Target, a putative transcriptional regulator from Nonomuraea: MSSDQPEPVVPRWTFLTHHARVLLEIARDPEARVRDVAAGIGITERTVQTIVKDLHEAGYLTRERIGRRNHYKLNPDQHFRYPTEADMPVRRLIDMFAERDLHNSP

Starting antibody Fv: VH: EVQLVESGGDLVKPGGSLKLSCAASGFTISSYAMSWVRQTPDKRLEWVATITARGGRIYYPDTVKGRFTISRDNAKNTLYLQMSSLKSEDTAMYYCTRTLGRPDYYGFYFAYWGQGTSVTVSS VL: NIMMTQSPSSLAVSAGEKVTMNCKSSQSLQSSVISKDYFAWYQQKPGQSPKLLIYWASRRLSGVPDRFTGSGSGTDFTLTISSVQTEDLAVYYCHQSASKPSLTFGGGTKLEIK

Co-folded model of the target and the binder:
């Protein structure tokens, strides 16, 4: 799997998926543009759009247009999906980063 | 070191206009939400205006909406409050603040304050 | 529009005493997104600008002495100073940021030191 691009600095694995990262970016800024979310995480806009669709279909967020901007409404009482943590709401994930994200509010 | 220095406060007649400035140093104002908060002669505090970092979103209370305009000049690292149609109830000390958060996200907190500039609206 | 009511309007205590002051909101300030309240305490010493003490009802801003404790949730909030110092002479204001565009402060509690 060779590439002409520089080797990424990213570790071989991380504790969070990009679904979690997109959810957290939206919690930081419910009016975030797809391009801003993509740039903040380091993934493509197409991937962000796919993740937003996944989150919507699973009931974690809805989107509405207010004027020229999207506004996301989170449903943080929706539970994690995998059986080992399915008894917990995703609010716990958002809470984990809330202090840091308050001090870095966009 | 974060510093905020307000200027432009003056005595004006009702119906008049005034532009306040807030010179920021120690940080880049475009990276943070910025607000104006005023303190009336009876010592009550009132939020007046906010401009956010991302997207430059602007919020006002109904008491000043349509009469006041918050803006910033990123090249000068300066926040402004343009006030028009001034009323006697606009008499206050006006503070520039650097704000944490937003109302819709994590709450809204005025973390750093300048020393204020005094505005008096009197005939 | 959320009303913020502080009590008492003023009090005087001796240095070293415990002080409690209260703030009540007309509506719940609990966030719909995180497990926090959109509530803060500010201190204004004579001749100075206000300064933030506590956000999210109970979190002290860096540099705030640990004798200041915020507590409560929903509609009822308390600021406690466990052992008042002479430099704590100030007016204390509560503030809600739950309901834009109408962010409102309480009327203040004036603390005097005998």
């Amino acid at each position: 799997m060779s590439s002409d691009q520089p080797e990424p600095v990213v570790p071989r694995w991380t504790f969070l998926t990009h679904h979690a990262r997109v959810l957290l970016e939206i919690a930081r800024d419910p009016e975030a543009r797809v391009r801003d979310v993509a740039a903040g995480i380091g993934i493509t806009e197409r991937t962000v759009q796919t993740i937003v669709k996944d989150l919507h279909e699973a009931g974690y967020l809805t989107r509405e247009r207010i004027g020229r901007r999207n506004h996301y409404k989170l449903n943080p009482d929706q539970h994690f999906r995998y059986p080992t943590e399915a008894d917990m709401p995703v609010r716990r994930l958002i809470d984990m980063f809330a202090e840091r994200d308050l001090h870095n509010s966009p | 070191e974060v510093q905020l220095v307000e200027s432009g406060g003056d005595l004006v007649k009702p119906g008049g206009s005034l532009k306040l400035s807030c010179a920021a140093s120690g940080f880049t104002i475009s990276s943070y939400a910025m607000s104006w908060v005023r303190q009336t002669p009876d010592k009550r505090l009132e939020w007046v205006a906010t401009i956010t970092a991302r997207g430059g979103r602007i919020y006002y209370p109904d008491t000043v909406k349509g009469r006041f305009t918050i803006s910033r000049d990123n090249a000068k690292n300066t926040l402004y409050l343009q006030m028009s149609s001034l009323k006697s109830e606009d008499t206050a000390m006006y503070y520039c603040t650097r704000t944490l958060g937003r109302p819709d996200y994590y709450g809204f907190y005025f973390a750093y304050w300048g020393q204020g500039t005094s505005v008096t609206v009197s005939s | 529009n959320i009303m913020m009511t502080q009590s008492p309007s003023s009090l005087a205590v001796s240095a070293g005493e415990k002080v409690t002051m209260n703030c009540k909101s007309s509506q719940s300030l609990q966030s719909s997104v995180i497990s926090k309240d959109y509530f803060a305490w500010y201190q204004q010493k004579p001749g100075q600008s206000p300064k933030l003490l506590i956000y999210w009802a109970s979190r002290r801003l860096s540099g705030v002495p640990d004798r200041f404790t915020g507590s409560g949730s929903g509609t009822d909030f308390t600021l406690t100073i466990s052992s008042v110092q002479t430099e704590d002479l100030a007016v204390y204001y509560c503030h809600q940021s739950a309901s834009k565009p109408s962010l409102t402060f309480g009327g203040g509690t004036k603390l005097e030191i005998k």

The site is mostly helical. The target's Arg91 to His103 stretch meets both chains, while Glu25 to Asp36 and Arg69 meet the heavy chain. Numbering is sequential along each chain. Antibody residues are marked heavy or light, and unmarked ones belong to the target. All structures and outcomes here are computed predictions, not assay results.

## Trial 1: Two CDR-H3 tyrosines and CDR-L1

The substitutions are heavy Y106S, heavy Y109I and light S35M. Heavy Tyr106 packs against Arg28, Ala98 and Asp101, heavy Tyr109 against Leu102, and light Ser35 hydrogen-bonds to Asp95.

With these changes, the modelled complex seems far more loosely bound, so the starting design remains the baseline. No reliable pose emerges. Losing two rings and a hydroxyl together plausibly removes too much support.

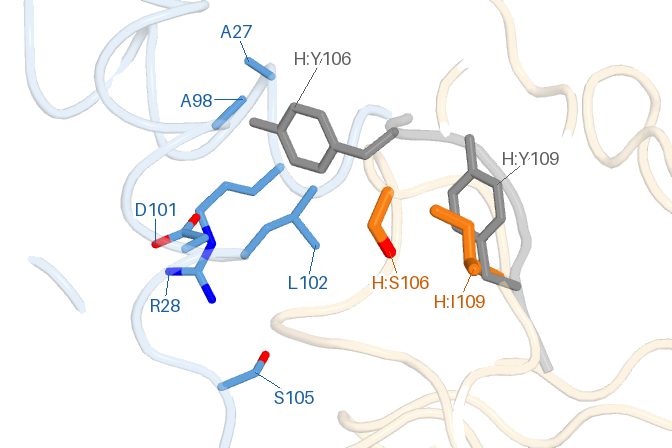
Heavy Y106S and Y109I near Arg28, Ala98, Asp101 and Leu102, with old side chains gray, new ones orange and target residues blue. In every panel, a dashed line is a polar contact in that particular model; the text goes by what most predictions agree on, which may be fewer bonds.

## Trial 2: Light 32, 34 and 55

Light S32G, I34F and Y55I come next. The serine's backbone bonds to Arg91, the isoleucine touches Ala98, and the framework tyrosine contacts Leu102 and hydrogen-bonds to Glu99 and His103.

In simulations, this variant is predicted to bind far less favorably than the baseline. Its placement is uncertain, though isoleucine clearly cannot make the tyrosine's hydrogen bonds.

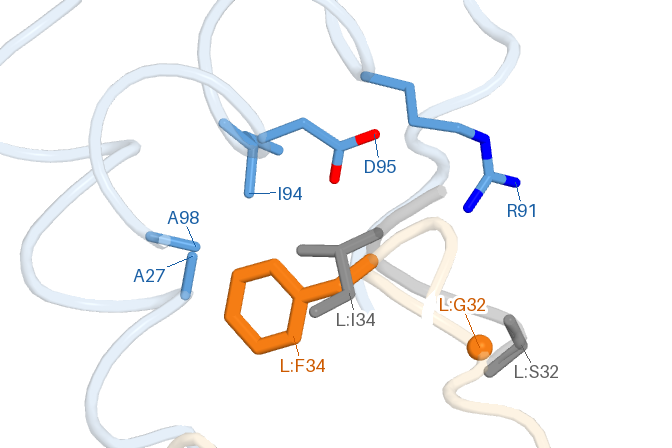
Light I34F and S32G near Arg91, Asp95 and Ala98.

## Trial 3: Heavy 105 and 106, light 33

This trial combines heavy Y105S, heavy Y106W and light V33L. Heavy Tyr105 lies against Arg28, Asp29 and Pro30, heavy Tyr106 against Arg28, Ala98 and Asp101, and light Val33 bonds to Arg91 through its backbone.

Per the model, the combination probably boosts affinity, and it becomes the baseline. Heavy Ser105 hydrogen-bonds to the backbone of Ala27 and Arg28. Heavy Trp106 keeps the tyrosine's partners, adds Ala27, Ile94 and Leu102, and hydrogen-bonds to Asp101. Light Leu33 keeps its bond and reaches Ala27, Leu74 and Ile94. Fuller hydrophobic packing and new hydrogen bonds likely outweigh heavy Arg54 leaving Asp36, but no single substitution can take the credit.

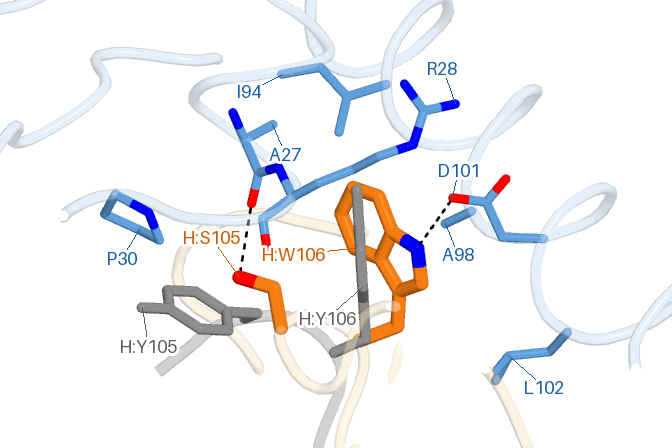
Heavy Y106W and Y105S near Ala27, Arg28, Ile94, Asp101 and Leu102.

## Trial 4: Moving arginines

Here we have heavy R98I, heavy S105R and light Y55R. Heavy Arg98 only grazes Pro106, heavy Ser105 holds the Ala27 and Arg28 backbone, and light Tyr55 now just packs against Leu102.

The predicted complex seems more loosely bound, and the baseline stays. Heavy Ile98 has no lasting contact, and heavy Arg105 loses the Arg28 bond. New salt bridges form, from light Arg55 to Glu99 and heavy Arg102 to Asp29, but heavy Arg54 and Arg57 lose theirs to Glu25 and Asp29, respectively. The trade apparently does not pay.

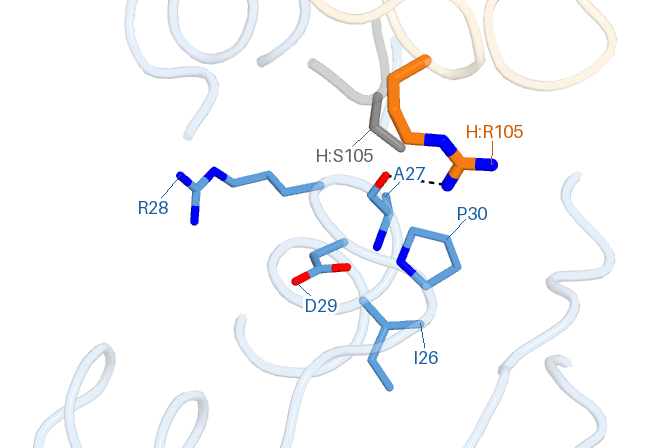
Heavy S105R near Ala27, Arg28 and Pro30.

## Trial 5: A proline and two charge changes

The set is heavy S31D, heavy P103S and light D37K. Only the proline makes steady contact, against Arg28 and Asp101.

Simulations predict that this variant binds more favorably, so all three carry into the new baseline. Heavy Ser103 packs against Arg28 and hydrogen-bonds to its backbone, which proline cannot do, while heavy Arg54 lets go of Glu25 and Asp29. The new bond is a plausible cause. Heavy Asp31 and light Lys37 make no steady contact, but could act indirectly.

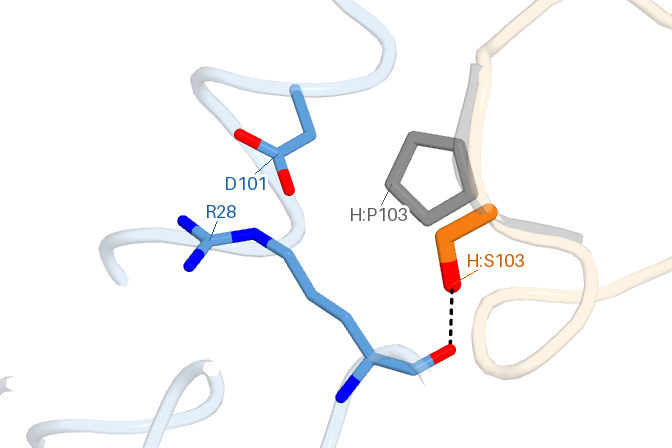
Heavy P103S beside Arg28 and Asp101.

## Trial 6: Two serines and a tryptophan

Heavy S105N joins light S32L and W56F. Heavy Ser105 bonds to Ala27 and Arg28, light Ser32 to Arg91, and light Trp56 covers Ala98, Glu99 and Leu102.

The model suggests lower affinity, leaving the baseline unchanged. Light Leu32 preserves the backbone bond, but heavy Asn105 loses the bond to Arg28 and light Phe56 touches only Leu102. Those losses probably outweigh extra packing on Pro76 and Asp95.

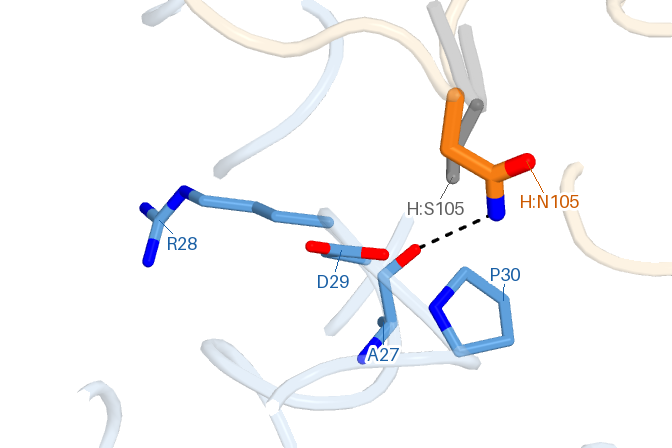
Heavy S105N near Ala27, Arg28 and Pro30.

## Trial 7: Heavy 105 and 112, light 55

The substitutions are heavy S105E, heavy Y112M and light Y55S. Heavy Ser105 bonds to the target backbone, heavy Tyr112 has no steady partner, and light Tyr55 rests on Leu102.

With these, the computed complex seems far looser than the baseline, with no dependable pose. Glutamate cannot donate serine's hydrogen bonds and would sit near Asp29, which may contribute.

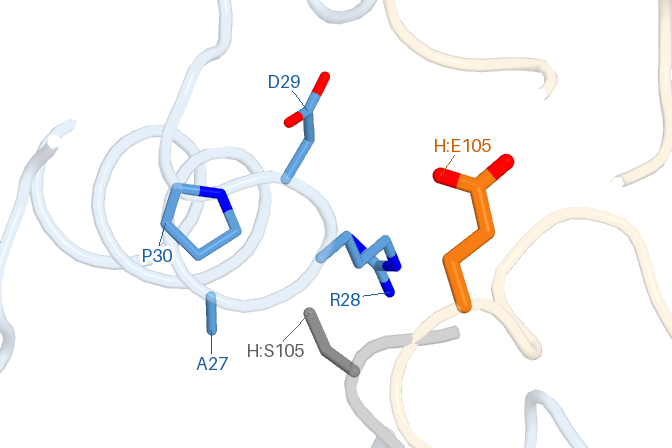
Heavy S105E laid onto the baseline pose, near Ala27, Arg28 and Asp29.

## Trial 8: A charge reversal in CDR-H2

Heavy R57E, L100I and S105M go in together. The arginine forms salt bridges with Asp29 and Glu31 despite nearby Arg69, the leucine touches Leu102, and the serine bonds to Ala27 and Arg28.

The variant is predicted to bind less favorably than the baseline and is dropped. Heavy Ile100 keeps Leu102 and adds a backbone bond to the target's Ser105. However, heavy Glu57 faces Glu31 with like charge, and heavy Met105 merely touches Pro30. Repulsion and lost polar bonds are the likely costs.

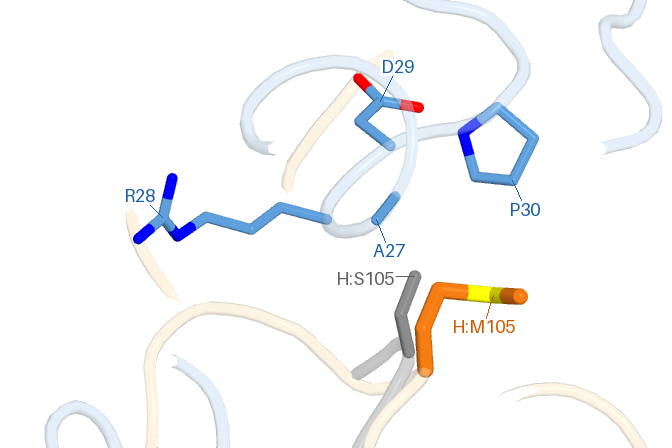
Heavy S105M near Ala27, Arg28 and Pro30.

## Trial 9: Around Leu102

This trial makes heavy Y109F, light Y55S and light L61F. Both tyrosines pack against Leu102, while light Leu61 has no steady contact.

Predicted affinity falls sharply against the baseline, and the model finds no convincing pose. Light Y55S, shared with trial 7, is a suspect because serine would cover much less of Leu102, but it is never tested alone.

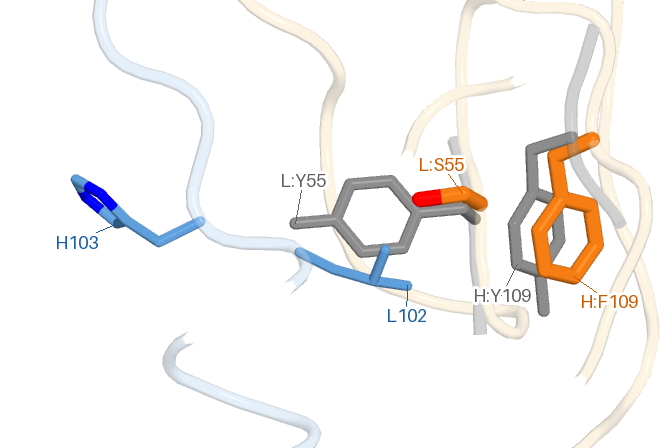
Light Y55S and heavy Y109F laid onto the baseline pose, near Leu102 and His103.

## Trial 10: Heavy 100, light 35 and 62

Next are heavy L100V, light S35G and light S62R. Heavy Leu100 touches Leu102, light Ser35 bonds to Asp95 through both backbone and side chain, and light Ser62 has no steady partner.

The modelled complex seems much more loosely bound than the baseline. Heavy Val100 keeps Leu102 and gains a backbone bond to the target's Ser105, and light Arg62 stays unengaged. Light Gly35 retains only the backbone bond, and heavy Trp106 stops packing against Asp101. The missing hydroxyl may matter, though these modest changes hardly explain so large a drop.

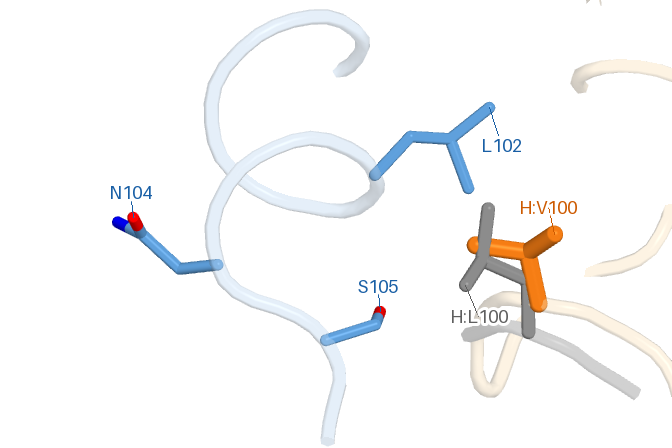
Heavy L100V near the target's Leu102, Asn104 and Ser105.

## Trial 11: Heavy 57, light 55 and 56

Heavy R57K accompanies light Y55I and W56F. The arginine pairs with Asp29 and Glu31, the tyrosine touches Leu102, and the tryptophan spans Ala98, Glu99 and Leu102.

In simulations, the predicted binding is less favorable, so the baseline holds. Heavy Lys57 pairs only with Glu31, and light Ile55 and Phe56 touch only Leu102. Arginine's broad charged group and tryptophan's larger ring seem to reach partners their conservative replacements miss.

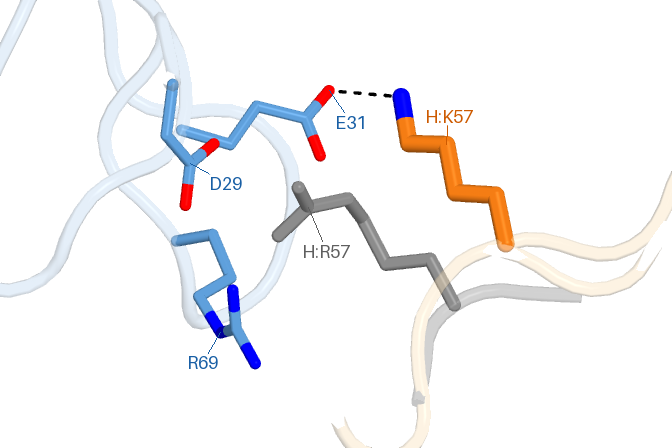
Heavy R57K near Asp29, Glu31 and Arg69.

## Trial 12: Heavy 103, light 35 and 56

The set is heavy S103E, light S35Y and light W56H. The serines bond to Arg28 and Asp95, respectively, and the tryptophan covers Ala98, Glu99 and Leu102.

Per the model, affinity probably drops far below the baseline. No trustworthy pose shows why, but larger residues may fit poorly at the serine sites, and histidine offers less hydrophobic surface.

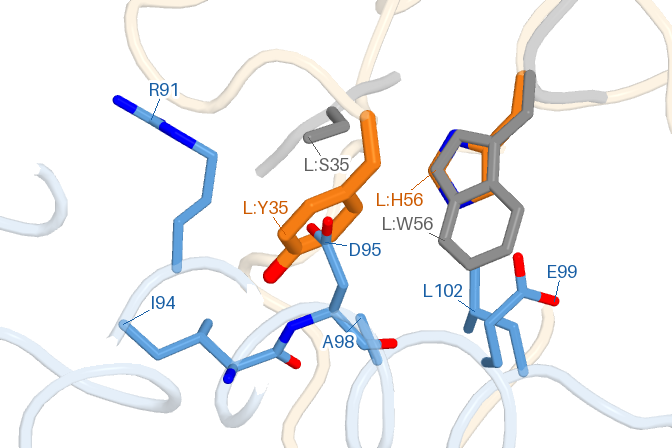
Light S35Y and W56H laid onto the baseline pose, near Asp95, Ala98, Glu99 and Leu102.

## Trial 13: Resizing hydrophobic residues

Here the substitutions are heavy L100F, heavy W106I and light I34A. Heavy Leu100 touches Leu102, light Ile34 touches Ala98, and heavy Trp106 links Ala27 and Arg28 to the Ile94 to Leu102 stretch.

The computed complex seems far looser than the baseline and has no settled pose. Isoleucine probably cannot span the tryptophan's site, and it cannot hydrogen-bond to Asp101 through its side chain.

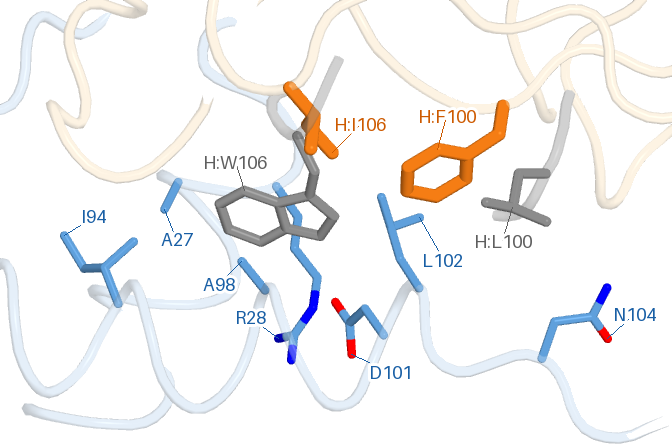
Heavy W106I and L100F laid onto the baseline pose, near Arg28, Ile94, Asp101 and Leu102.

## Trial 14: A phenylalanine and two arginines

Heavy L100F is paired with light S35R and Y55R. Heavy Leu100 and light Tyr55 contact Leu102, and light Ser35 bonds to Asp95.

From the simulations, this variant is expected to bind far less favorably than the baseline, and it cannot be placed with confidence. Nearby Asp95 and Glu99 would suit positive charge, so bulk may be the problem.

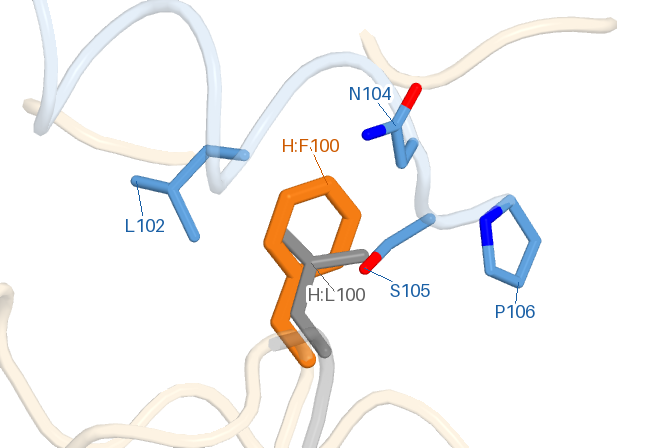
Heavy L100F near the target's Leu102, Asn104 and Ser105.

## Trial 15: Two acids and a tyrosine

Heavy S103D comes with light S32Y and I34E. The serines bond to Arg28 and Arg91, respectively, and the isoleucine packs against Ala98.

The model predicts much lower affinity than the baseline, without a reliable pose. One possibility is that light Glu34 puts unwelcome charge between Ala98 and Asp95.

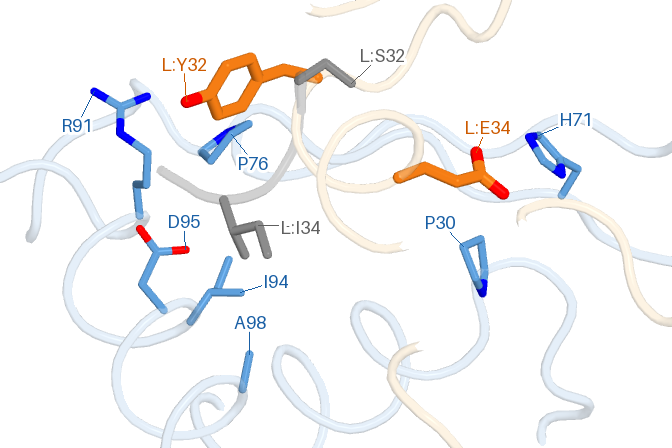
Light S32Y and I34E near Arg91, Asp95 and Ala98.

## The resulting design

The best design comes from trial 5. It carries heavy S31D, P103S, Y105S and Y106W with light V33L and D37K. It is predicted to bind far better than the start, with a confidently modelled interface.

Final sequence: VH: EVQLVESGGDLVKPGGSLKLSCAASGFTISDYAMSWVRQTPDKRLEWVATITARGGRIYYPDTVKGRFTISRDNAKNTLYLQMSSLKSEDTAMYYCTRTLGRSDSWGFYFAYWGQGTSVTVSS VL: NIMMTQSPSSLAVSAGEKVTMNCKSSQSLQSSLISKKYFAWYQQKPGQSPKLLIYWASRRLSGVPDRFTGSGSGTDFTLTISSVQTEDLAVYYCHQSASKPSLTFGGGTKLEIK

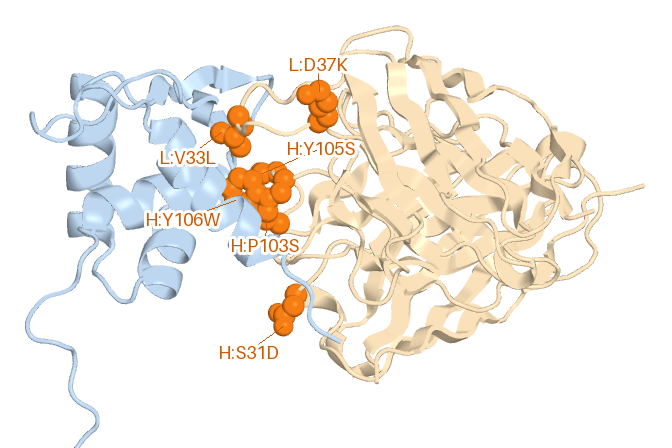
The final complex, with the target pale blue, the antibody pale orange and side chains that differ from the start as orange spheres.

## What the target wants

Every trial changes three residues, so individual preferences are inferences. The predictions favor a large aromatic hydrogen-bond donor at heavy 106, spanning Arg28, Ile94, Ala98 and Asp101, alongside small serines at heavy 103 and 105 that bond to the target backbone. Around Leu102 they favor heavy Leu100 and Tyr109 with light Tyr55 and Trp56.

In CDR-L1, they favor hydrophobic residues at light 33 and 34, backbone bonds to Arg91 from light 32 and 33, and serine at light 35 for Asp95. Positive charge suits heavy 57, facing Asp29 and Glu31, and light Lys36 and Arg59 both pair with Glu99.

The predictions argue against shrinking the interface aromatics, replacing light Ser35, enlarging heavy Ser105, or placing acids at heavy 57, heavy 103 or light 34.